# Fitting an antibody Fv to a bacterial carrier domain

The chemical problem at this site is that greasy and charged groups sit side by side. Helices expose methionine, isoleucine and phenylalanine among acidic side chains, and a neighbouring loop offers backbone groups for hydrogen bonding. A binder has to cover the nonpolar surface without stranding polar groups away from water. The target is a carrier domain-containing protein from a Bacteroidota bacterium, possibly just one domain of it.

Target sequence: MDKREIREFVVGLLKEKLLLFDISGDELNDKFDLVKSGLLDSMAFIDLIAETEEKYEIEIDFEKLADSPGFSTMGGLISFIINA

Starting Fv: VH: EVQLVESGGGLVQPGGSLRLSCSASGFTLSKAGMHWVRQVPGKGLVWISFTHKQPNKRAYADSVRGRFIISRDNAKNTLYLEMNNLRGEDTAVYYCARHDYPTLDWGQGTLVTVSS VL: DIQLTQSPDSLAVSLGERATINCKSSQSLFLEGKNKNALNWYQQRPGQPPRLLIHWASTRASGVPDRFSGSGFGTDFTLTITSLQAEDVAIYYCQQAVDFRLTFGQGTKLEIK

Predicted structure:
């Protein structure tokens, strides 16, 4: 799995919210926190995880993800998708 | 009107097991994130477990991980907490709560007492 | 984890006077995208479940009297109760609404002096 493809897929899923909040996709670097920024509430973040699991036919260990520092950052999410 | 009614609390010996139920009405359980929160009598509120509307997204506080199991039966609109290997420190009022971002809807609570 | 520390642990205030309760978070609760702080306040009277008083740090919940107000930013928040009344005897909790793993302050017990 390619990091760039995963990032593009995730940015694509967020397109409507990014437009609503006037945030460009370029601002979604590895350090951007999808939850702490207010872009997603924590329930919507978990929905995003489920959508990525379906797309890539993987199962992310949610308890391990939730315990990880920076888990709701773009970089954190992509890392869990790659290592699933 | 959203209502959450906990039941199944009672007196249990250390090492025992108990299953709590939370009957939901006024909303569809399958579309909601749900929590269990407990309160030792005279003490503060402590989160213990969460389940997302996606069925395999569950989480637990360290104090209960491996001993407690949160689950739901969407057909019965009921949330469960299976509690195993109970200890004295598990004595508390147990609340179920619906996640209604940014706030919560609370049940009335059910008391679990773990005592010899 | 986001830890919340309230102060004081308890206070006694005369009827009609002002009570002030503080909540400090180990991390900022400010959500830039929403331009709001994800901090709630609850009241719990004896034998009852928690009742929402304030959400988004400063917004009163429906049916909550004007004498309750919330303020603060980032890591430091305050609940103020003016014109204290007998029914305000309760334990008050702050709660963060950033992480689904809920955390609460330890509670502040308010009594009539």
């Amino acid at each position: 799995m390619d990091k760039r493809e995963i990032r593009e897929f995730v940015v694509g899923l967020l397109k409507e919210k990014l437009l609503l909040f006037d945030i460009s996709g370029d601002e979604l670097n590895d350090k951007f926190d999808l939850v702490k920024s207010g872009l997603l509430d924590s329930m919507a973040f978990i929905d995003l995880i489920a959508e990525t699991e379906e797309k890539y036919e993987i199962e992310i260990d949610f308890e391990k993800l939730a315990d990880s520092p920076g888990f709701s950052t773009m970089g954190g999410l992509i890392s869990f998708i790659i290592n699933a | 009107e959203v209502q959450l009614v906990e039941s199944g609390g009672g007196l249990v010996q250390p090492g025992g097991s108990l299953r709590l139920s939370c009957s939901a009405s006024g909303f569809t359980l399958s579309k909601a994130g749900m929590h269990w929160v407990r309160q030792v009598p005279g003490k503060g509120l402590v989160w213990i477990s969460f389940t997302h509307k996606q069925p395999n997204k569950r989480a637990y506080a360290d104090s209960v991980r491996g001993r407690f199991i949160i689950s739901r039966d969407n057909a019965k609109n009921t949330l469960y907490l299976e509690m195993n290997n109970l200890r004295g420190e598990d004595t508390a009022v147990y609340y179920c709560a619906r996640h209604d971002y940014p706030t919560l809807d609370w049940g009335q609570g059910t008391l679990v007492t773990v005592s010899s | 984890d986001i830890q919340l520390t309230q102060s004081p642990d308890s206070l006694a205030v005369s009827l009609g006077e002002r009570a002030t309760i503080n909540c400090k978070s180990s991390q900022s609760l400010f959500l830039e995208g929403k331009n709001k702080n994800a901090l709630n306040w609850y009241q719990q009277r004896p034998g009852q479940p928690p009742r929402l008083l304030i959400h988004w740090a400063s917004t009163r919940a429906s049916g909550v009297p004007d004498r309750f107000s919330g303020s603060g930013f980032g890591t430091d928040f305050t609940l103020t109760i003016t014109s204290l009344q007998a029914e305000d005897v309760a334990i008050y909790y702050c709660q963060q609404a950033v992480d689904f793993r809920l955390t609460f302050g330890q509670g502040t017990k308010l009594e009539i002096k």

Every structure here is computed, and every effect on binding is a judgement from a modelled interface, not a measurement. Numbering runs sequentially along each chain and follows no antibody scheme. Binder residues are labelled heavy or light, and the rest belong to the target. Each mutant is built on the current lead, which at first is the starting Fv.

## The light-chain loops

Leucine in place of light Phe100 computes as negative for binding against the current lead. The phenylalanine, in CDR-L3, rests against the target's Ser42, Phe62 and Ala66. Leucine keeps Ser42 but trades the other partners for Met43 and Ile46, and neighbouring light Arg101 loses its hydrogen bond to the Ala66 backbone. Both side chains are hydrophobic, so the difference is probably shape: the flat ring spans a surface that the shorter, branched chain does not.

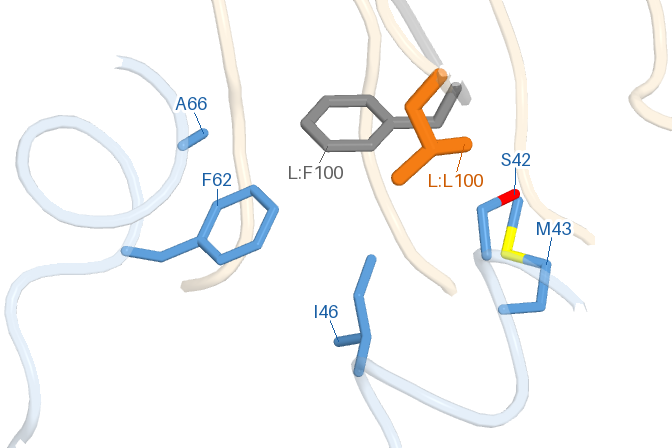
Leucine in place of light Phe100 near target Ser42, Met43, Ile46, Phe62 and Ala66, with the old side chain gray, the new one orange and target residues blue. Dashes in these pictures mark polar contacts in a single prediction; the text goes by what most predictions agree on, which may be fewer bonds.

With glutamine in place of light Lys34, the Fv is predicted to bind much like the current lead. The lysine, in CDR-L1, leans on Gly38. Glutamine does too, while also touching Phe21 and hydrogen bonding to the Gly38 backbone. Elsewhere, heavy His52 gains a hydrogen bond to Asp47, but light Arg101 loses its bond to Ala66. The gains and losses may simply cancel, and the lead stays as it is.

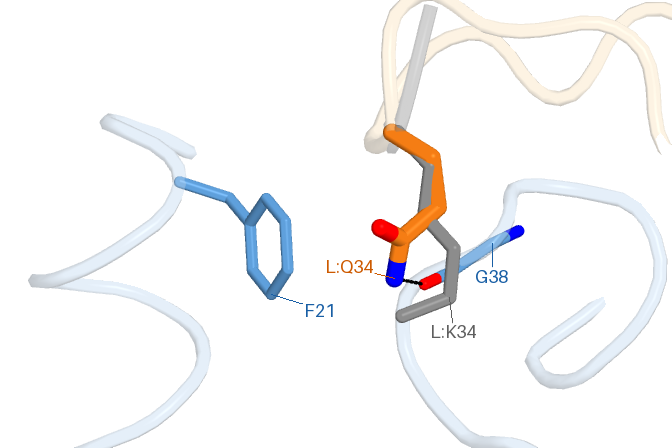
Glutamine in place of light Lys34, beside target Phe21 and Gly38.

## The heavy chain around target Met43

The mutant with arginine in place of heavy Gly33 is one to drop, with far worse predicted binding. This CDR-H1 glycine only grazes Met43. With arginine the complex has no reliable modelled arrangement, so there are no new contacts to read. A plausible explanation is that a long, charged side chain has no room where there was only a hydrogen.

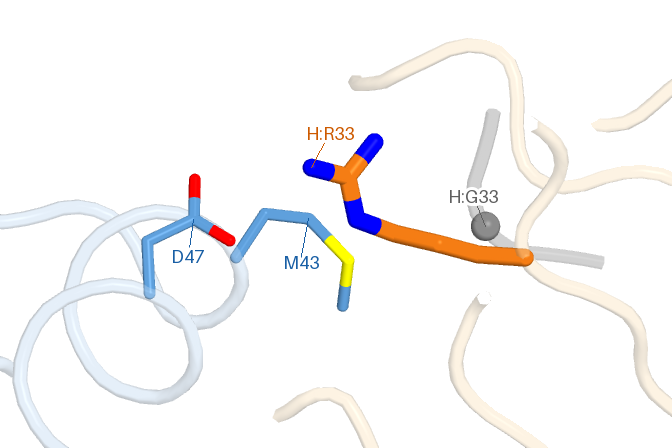
Arginine in place of heavy Gly33, with target Met43 and Asp47.

Asparagine in place of heavy His99 is expected to bind less avidly than the current lead. The histidine, in CDR-H3, lies against Met43, which the shorter asparagine hardly reaches. Light Lys34 gains a salt bridge to Asp41, but the heavy His52 bond to the Met43 backbone, the heavy Lys53 salt bridge to Asp47 and the light Glu32 backbone bond to Ser37 all disappear. Losing support at Met43 seems to loosen the fit well beyond this position.

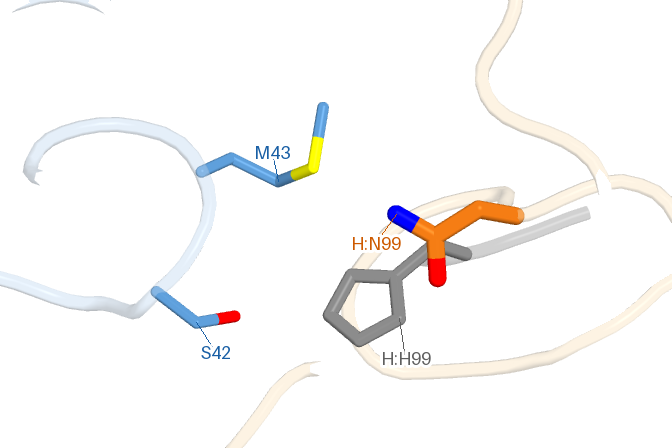
Asparagine in place of heavy His99, near target Ser42 and Met43.

If valine goes in place of heavy His52 and threonine in place of heavy His99, the current lead is predicted to remain the better binder by far. Both histidines contact Met43, and heavy His52, in CDR-H2, also covers Ile46 and bonds to the Met43 backbone. The mutant yields no trustworthy binding geometry. Short, beta-branched replacements may leave the methionine poorly enclosed, though the blame cannot be assigned to either edit alone.

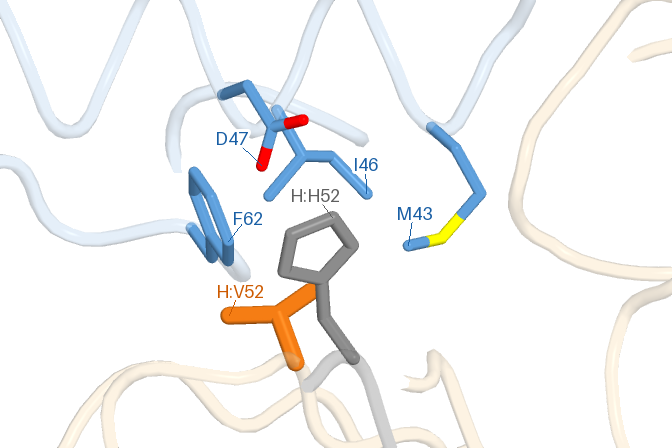
Valine in place of heavy His52, with target Met43, Ile46, Asp47 and Phe62.

## The target surface from Phe62 to Asp67

Glutamine in place of light Lys34, together with lysine in place of light Arg101, computes as positive for binding. Both edits carry forward into the current lead. The glutamine again bonds to the Gly38 backbone. The lysine keeps the arginine's hydrogen bond to the Ala66 backbone, settles against that residue and adds a salt bridge to Asp67. Light Phe100 also picks up Phe71 and a backbone hydrogen bond to Ser42, while heavy His52 bonds to Asp47.

Since the glutamine alone makes no predicted difference, the lysine appears to tip the balance, at least in its company. Its compact ammonium group may fit between a backbone carbonyl and a carboxylate more easily than arginine's broad guanidinium.

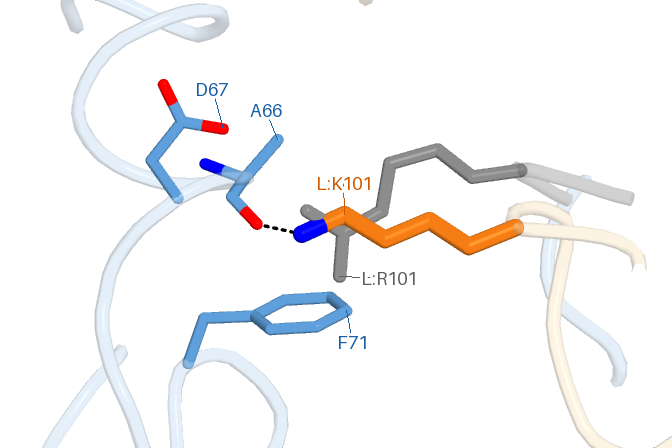
Lysine in place of light Arg101, facing target Ala66, Asp67 and Phe71.

With proline in place of heavy Arg58, the Fv is predicted to bind far more loosely. The arginine, in CDR-H2, only brushes Phe62 and Glu63, and proline still brushes Glu63. The larger changes are nearby: heavy Lys57 shifts toward Asp61, giving up Ile46 and its salt bridge to Glu53, and heavy His52 loses its bond to the Met43 backbone. Proline restricts the backbone and lacks an amide hydrogen, so it probably distorts the loop that positions those residues.

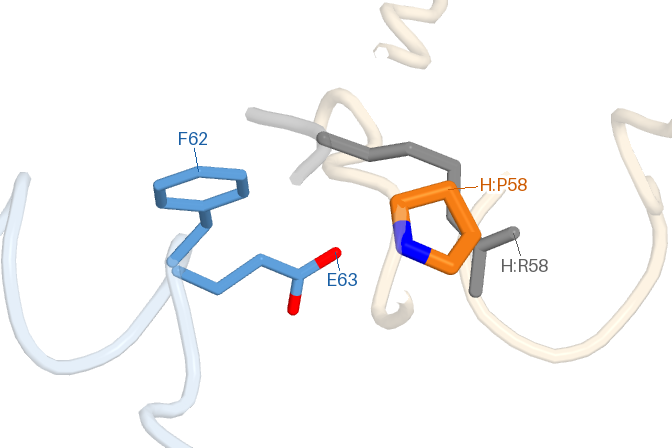
Proline in place of heavy Arg58, near target Phe62 and Glu63.

The mutant with tyrosine in place of light Phe30 and isoleucine in place of light Phe100 is a discard, computed to bind far worse. At light position 30, either ring makes only glancing contact with Lys36. At light position 100, isoleucine retains Ser42 but loses Phe62, Phe71 and the backbone hydrogen bond, and light Lys101 no longer bonds to Ala66. That resembles the leucine result, although the tyrosine could also contribute.

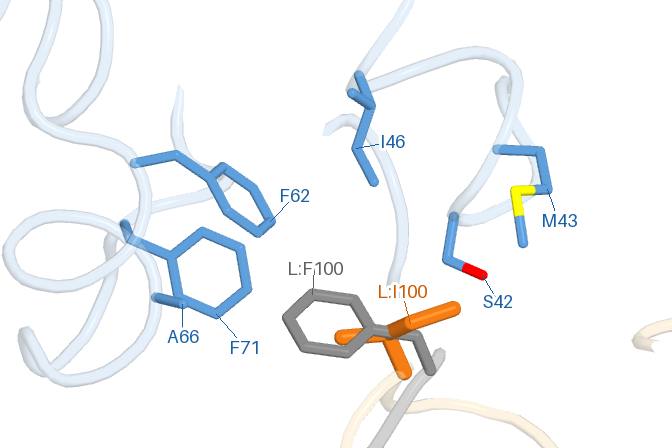
Isoleucine in place of light Phe100, with target Ser42, Ile46, Phe62, Ala66 and Phe71.

## The Met43 helix and the Ser37 loop

Tyrosine in place of heavy His52 is expected to bind more avidly than the current lead, and takes over that role. The histidine covers Met43 and Ile46 and hydrogen bonds to Asp47 and the Met43 backbone. Tyrosine gives up the backbone bond but keeps the rest, and also lies against Asp47. Heavy Phe50 now reaches Phe62, while light Phe100 loses its backbone bond to Ser42. A larger ring with a hydroxyl tip plausibly suits this boundary, where hydrophobic surface runs into a carboxylate.

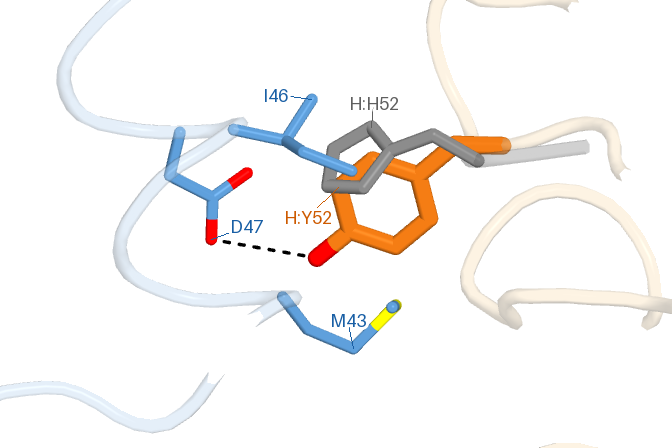
Tyrosine in place of heavy His52, against target Met43, Ile46 and Asp47.

If serine goes in place of light Gly33, the current lead is predicted to be matched, so the edit is not kept. The glycine, in CDR-L1, forms a backbone-to-backbone hydrogen bond with Ser37. Serine preserves it, adds another bond to the Ser37 backbone and touches Phe21 and Gly38. There is evidently room for a side chain, but a small polar one may only exchange bonds to water for bonds to the target.

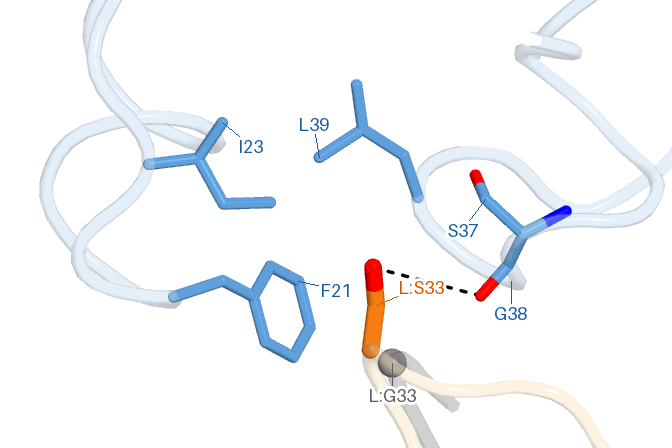
Serine in place of light Gly33, near target Phe21, Ile23, Ser37, Gly38 and Leu39.

Tyrosine in place of light Phe100 computes as negative for binding. The ring still meets Phe62 and Ala66, and its contact with Ser42 becomes a backbone hydrogen bond. However, light Lys101 loses its bond to the Ala66 backbone, as the residue at that position does in the leucine and isoleucine mutants. Being aromatic is apparently not enough. The hydroxyl may be awkward in this largely nonpolar spot and nudge the loop.

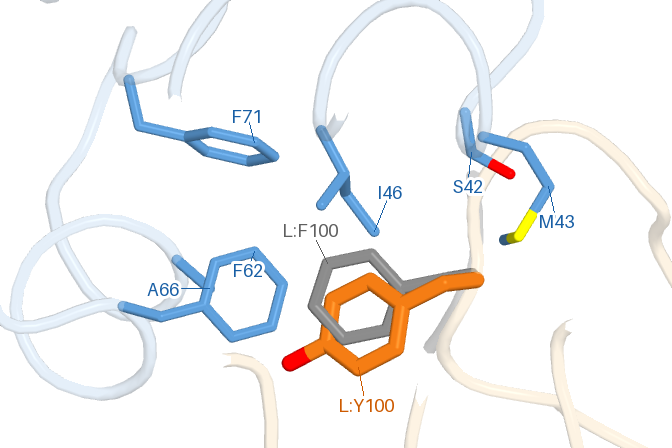
Tyrosine in place of light Phe100, among target Ser42, Ile46, Phe62, Ala66 and Phe71.

With tyrosine in place of heavy Phe50, the Fv is predicted to bind far more loosely. This CDR-H2 phenylalanine sits on Met43, Ile46 and Phe62, and tyrosine holds on to Ile46 alone. Heavy Gln54 also leaves Ala50, while light Gln27 and light Leu31 both lose Lys36. The hydroxyl probably finds neither space nor a partner in the hydrophobic centre, and the whole Fv shifts in response.

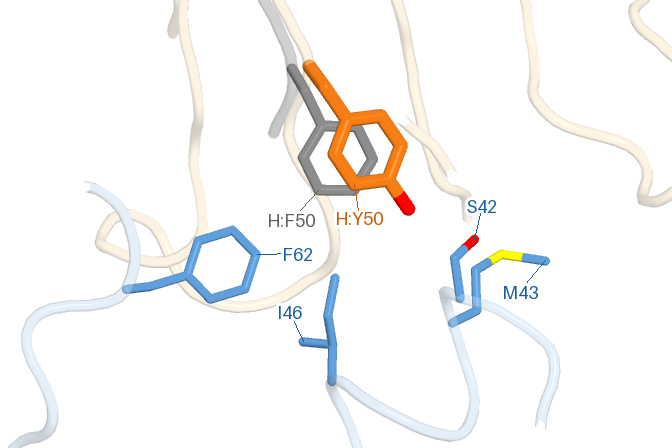
Tyrosine in place of heavy Phe50, with target Ser42, Met43, Ile46 and Phe62.

The mutant with leucine in place of light Gly33 is a keeper, with better predicted binding, and becomes the current lead. Leucine retains the glycine's backbone bond to Ser37 and nestles against Phe21, Ile23, Ser37, Gly38 and Leu39. Serine at this position falls short of Ile23 and Leu39, which suggests that the gain comes from covering this hydrophobic patch. Heavy Arg65 also gains a salt bridge to Glu63, but it does so in the neutral serine mutant too.

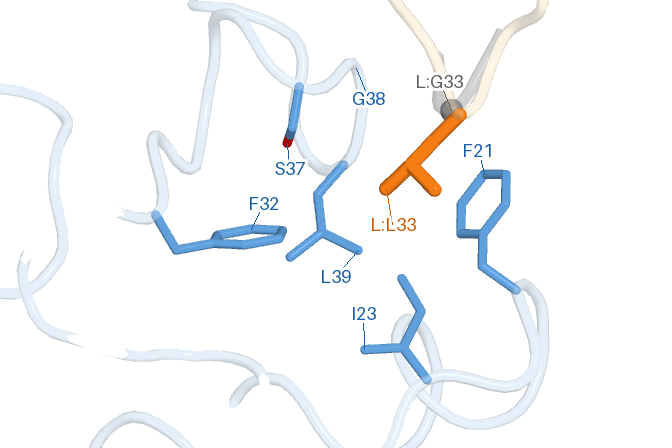
Leucine in place of light Gly33, among target Phe21, Ile23, Phe32, Ser37, Gly38 and Leu39.

Tryptophan in place of heavy Phe50, combined with serine in place of light Glu32, is expected to bind less avidly than the current lead. Tryptophan touches the same Met43, Ile46 and Phe62 as phenylalanine, and serine keeps the glutamate's backbone bond to Ser37. The contacts do not explain the decline. Crowding by the larger ring and loss of the glutamate are both possible, and this mutant cannot separate them.

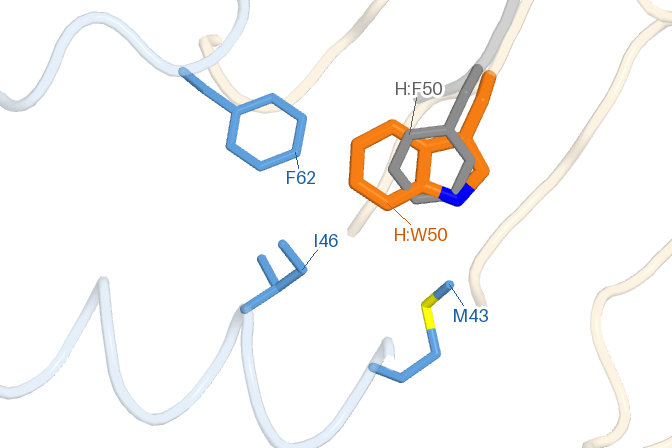
Tryptophan in place of heavy Phe50, against target Met43, Ile46 and Phe62.

## Heavy CDR-H3 and the rim of CDR-H2

If glutamate goes in place of heavy His99, the mutant is predicted to be level with the current lead, which stays. Glutamate lies against Met43 as histidine does, and light Phe100 regains its backbone bond to Ser42. Glutamate is a methylene longer than asparagine, so reach may matter more here than charge, although asparagine was assessed on an earlier lead.

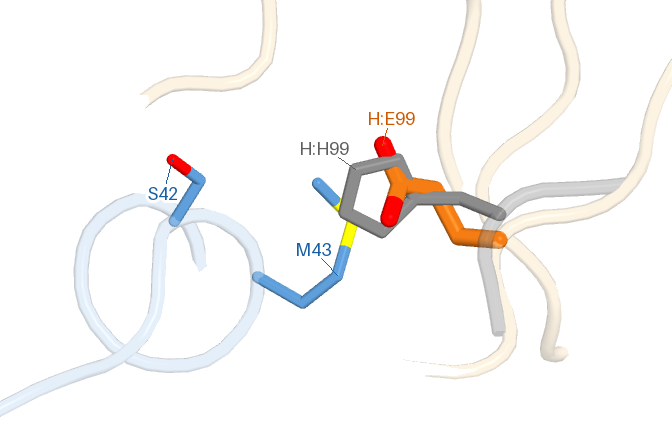
Glutamate in place of heavy His99, near target Ser42 and Met43.

Lysine in place of heavy Asn56 computes as flat for binding and is not carried forward. The asparagine, in CDR-H2, hydrogen bonds to Glu59, whereas lysine rests against it and forms a salt bridge. The charges are complementary, but at a rim that is probably well hydrated, an ion pair may be worth no more than the bond it replaces.

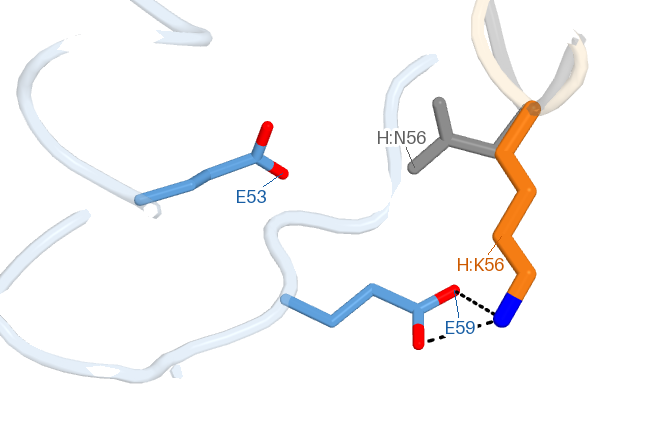
Lysine in place of heavy Asn56, with target Glu53 and Glu59.

With leucine in place of heavy His99, the Fv is predicted to bind about as well as the current lead, which again stays. Leucine maintains the histidine's contact with Met43, and heavy Arg65 moves against Glu63. Histidine, glutamate and leucine differ widely in chemistry, yet all meet the methionine. That contact, which asparagine nearly loses, seems to be the main requirement.

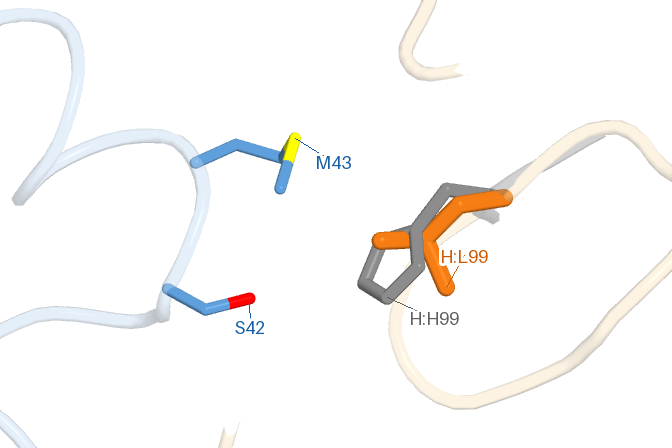
Leucine in place of heavy His99, beside target Ser42 and Met43.

## The interface as a whole

The best design has tyrosine in place of heavy His52, leucine in place of light Gly33, glutamine in place of light Lys34 and lysine in place of light Arg101. It is predicted to bind far better than the starting Fv, and its interface is modelled with confidence.

Final Fv: VH: EVQLVESGGGLVQPGGSLRLSCSASGFTLSKAGMHWVRQVPGKGLVWISFTYKQPNKRAYADSVRGRFIISRDNAKNTLYLEMNNLRGEDTAVYYCARHDYPTLDWGQGTLVTVSS VL: DIQLTQSPDSLAVSLGERATINCKSSQSLFLELQNKNALNWYQQRPGQPPRLLIHWASTRASGVPDRFSGSGFGTDFTLTITSLQAEDVAIYYCQQAVDFKLTFGQGTKLEIK

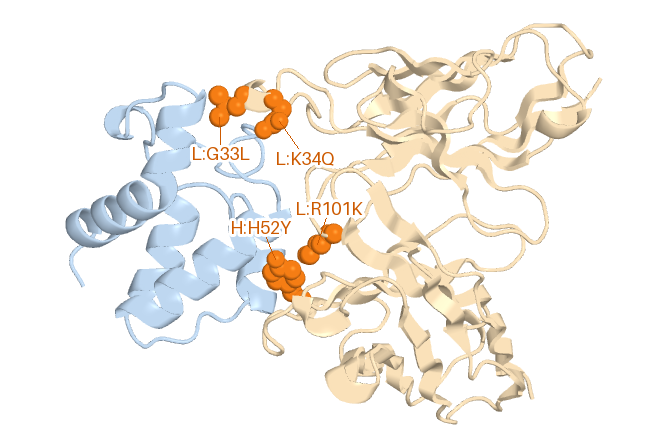
The whole final complex, with the target pale blue, the binder pale orange and the side chains that differ from the start as orange spheres.

The predictions favor a close hydrophobic fit over the target's Met43, Ile46, Phe62 and Ala66, with phenylalanine at both heavy 50 and light 100. Heavy 52 does best with tyrosine, which covers nonpolar surface and bonds to Asp47. Heavy 99 needs enough reach to meet Met43 but tolerates varied chemistry. On the loop side, leucine at light 33 covers Phe21, Ile23 and Leu39 while preserving the backbone bond to Ser37.

Around that core, the modelled interface pairs heavy Lys53 with Asp47, heavy Lys57 with Glu53, heavy Arg65 with Glu63 and Asp67, and light Lys101 with Asp67 and the Ala66 backbone. Extra polar contacts at the rim bring no predicted gain by themselves. The predictions argue against adding a hydroxyl to either central phenylalanine, going aliphatic at light 100, shortening the side chains around Met43, putting arginine at heavy 33 or placing proline at heavy 58.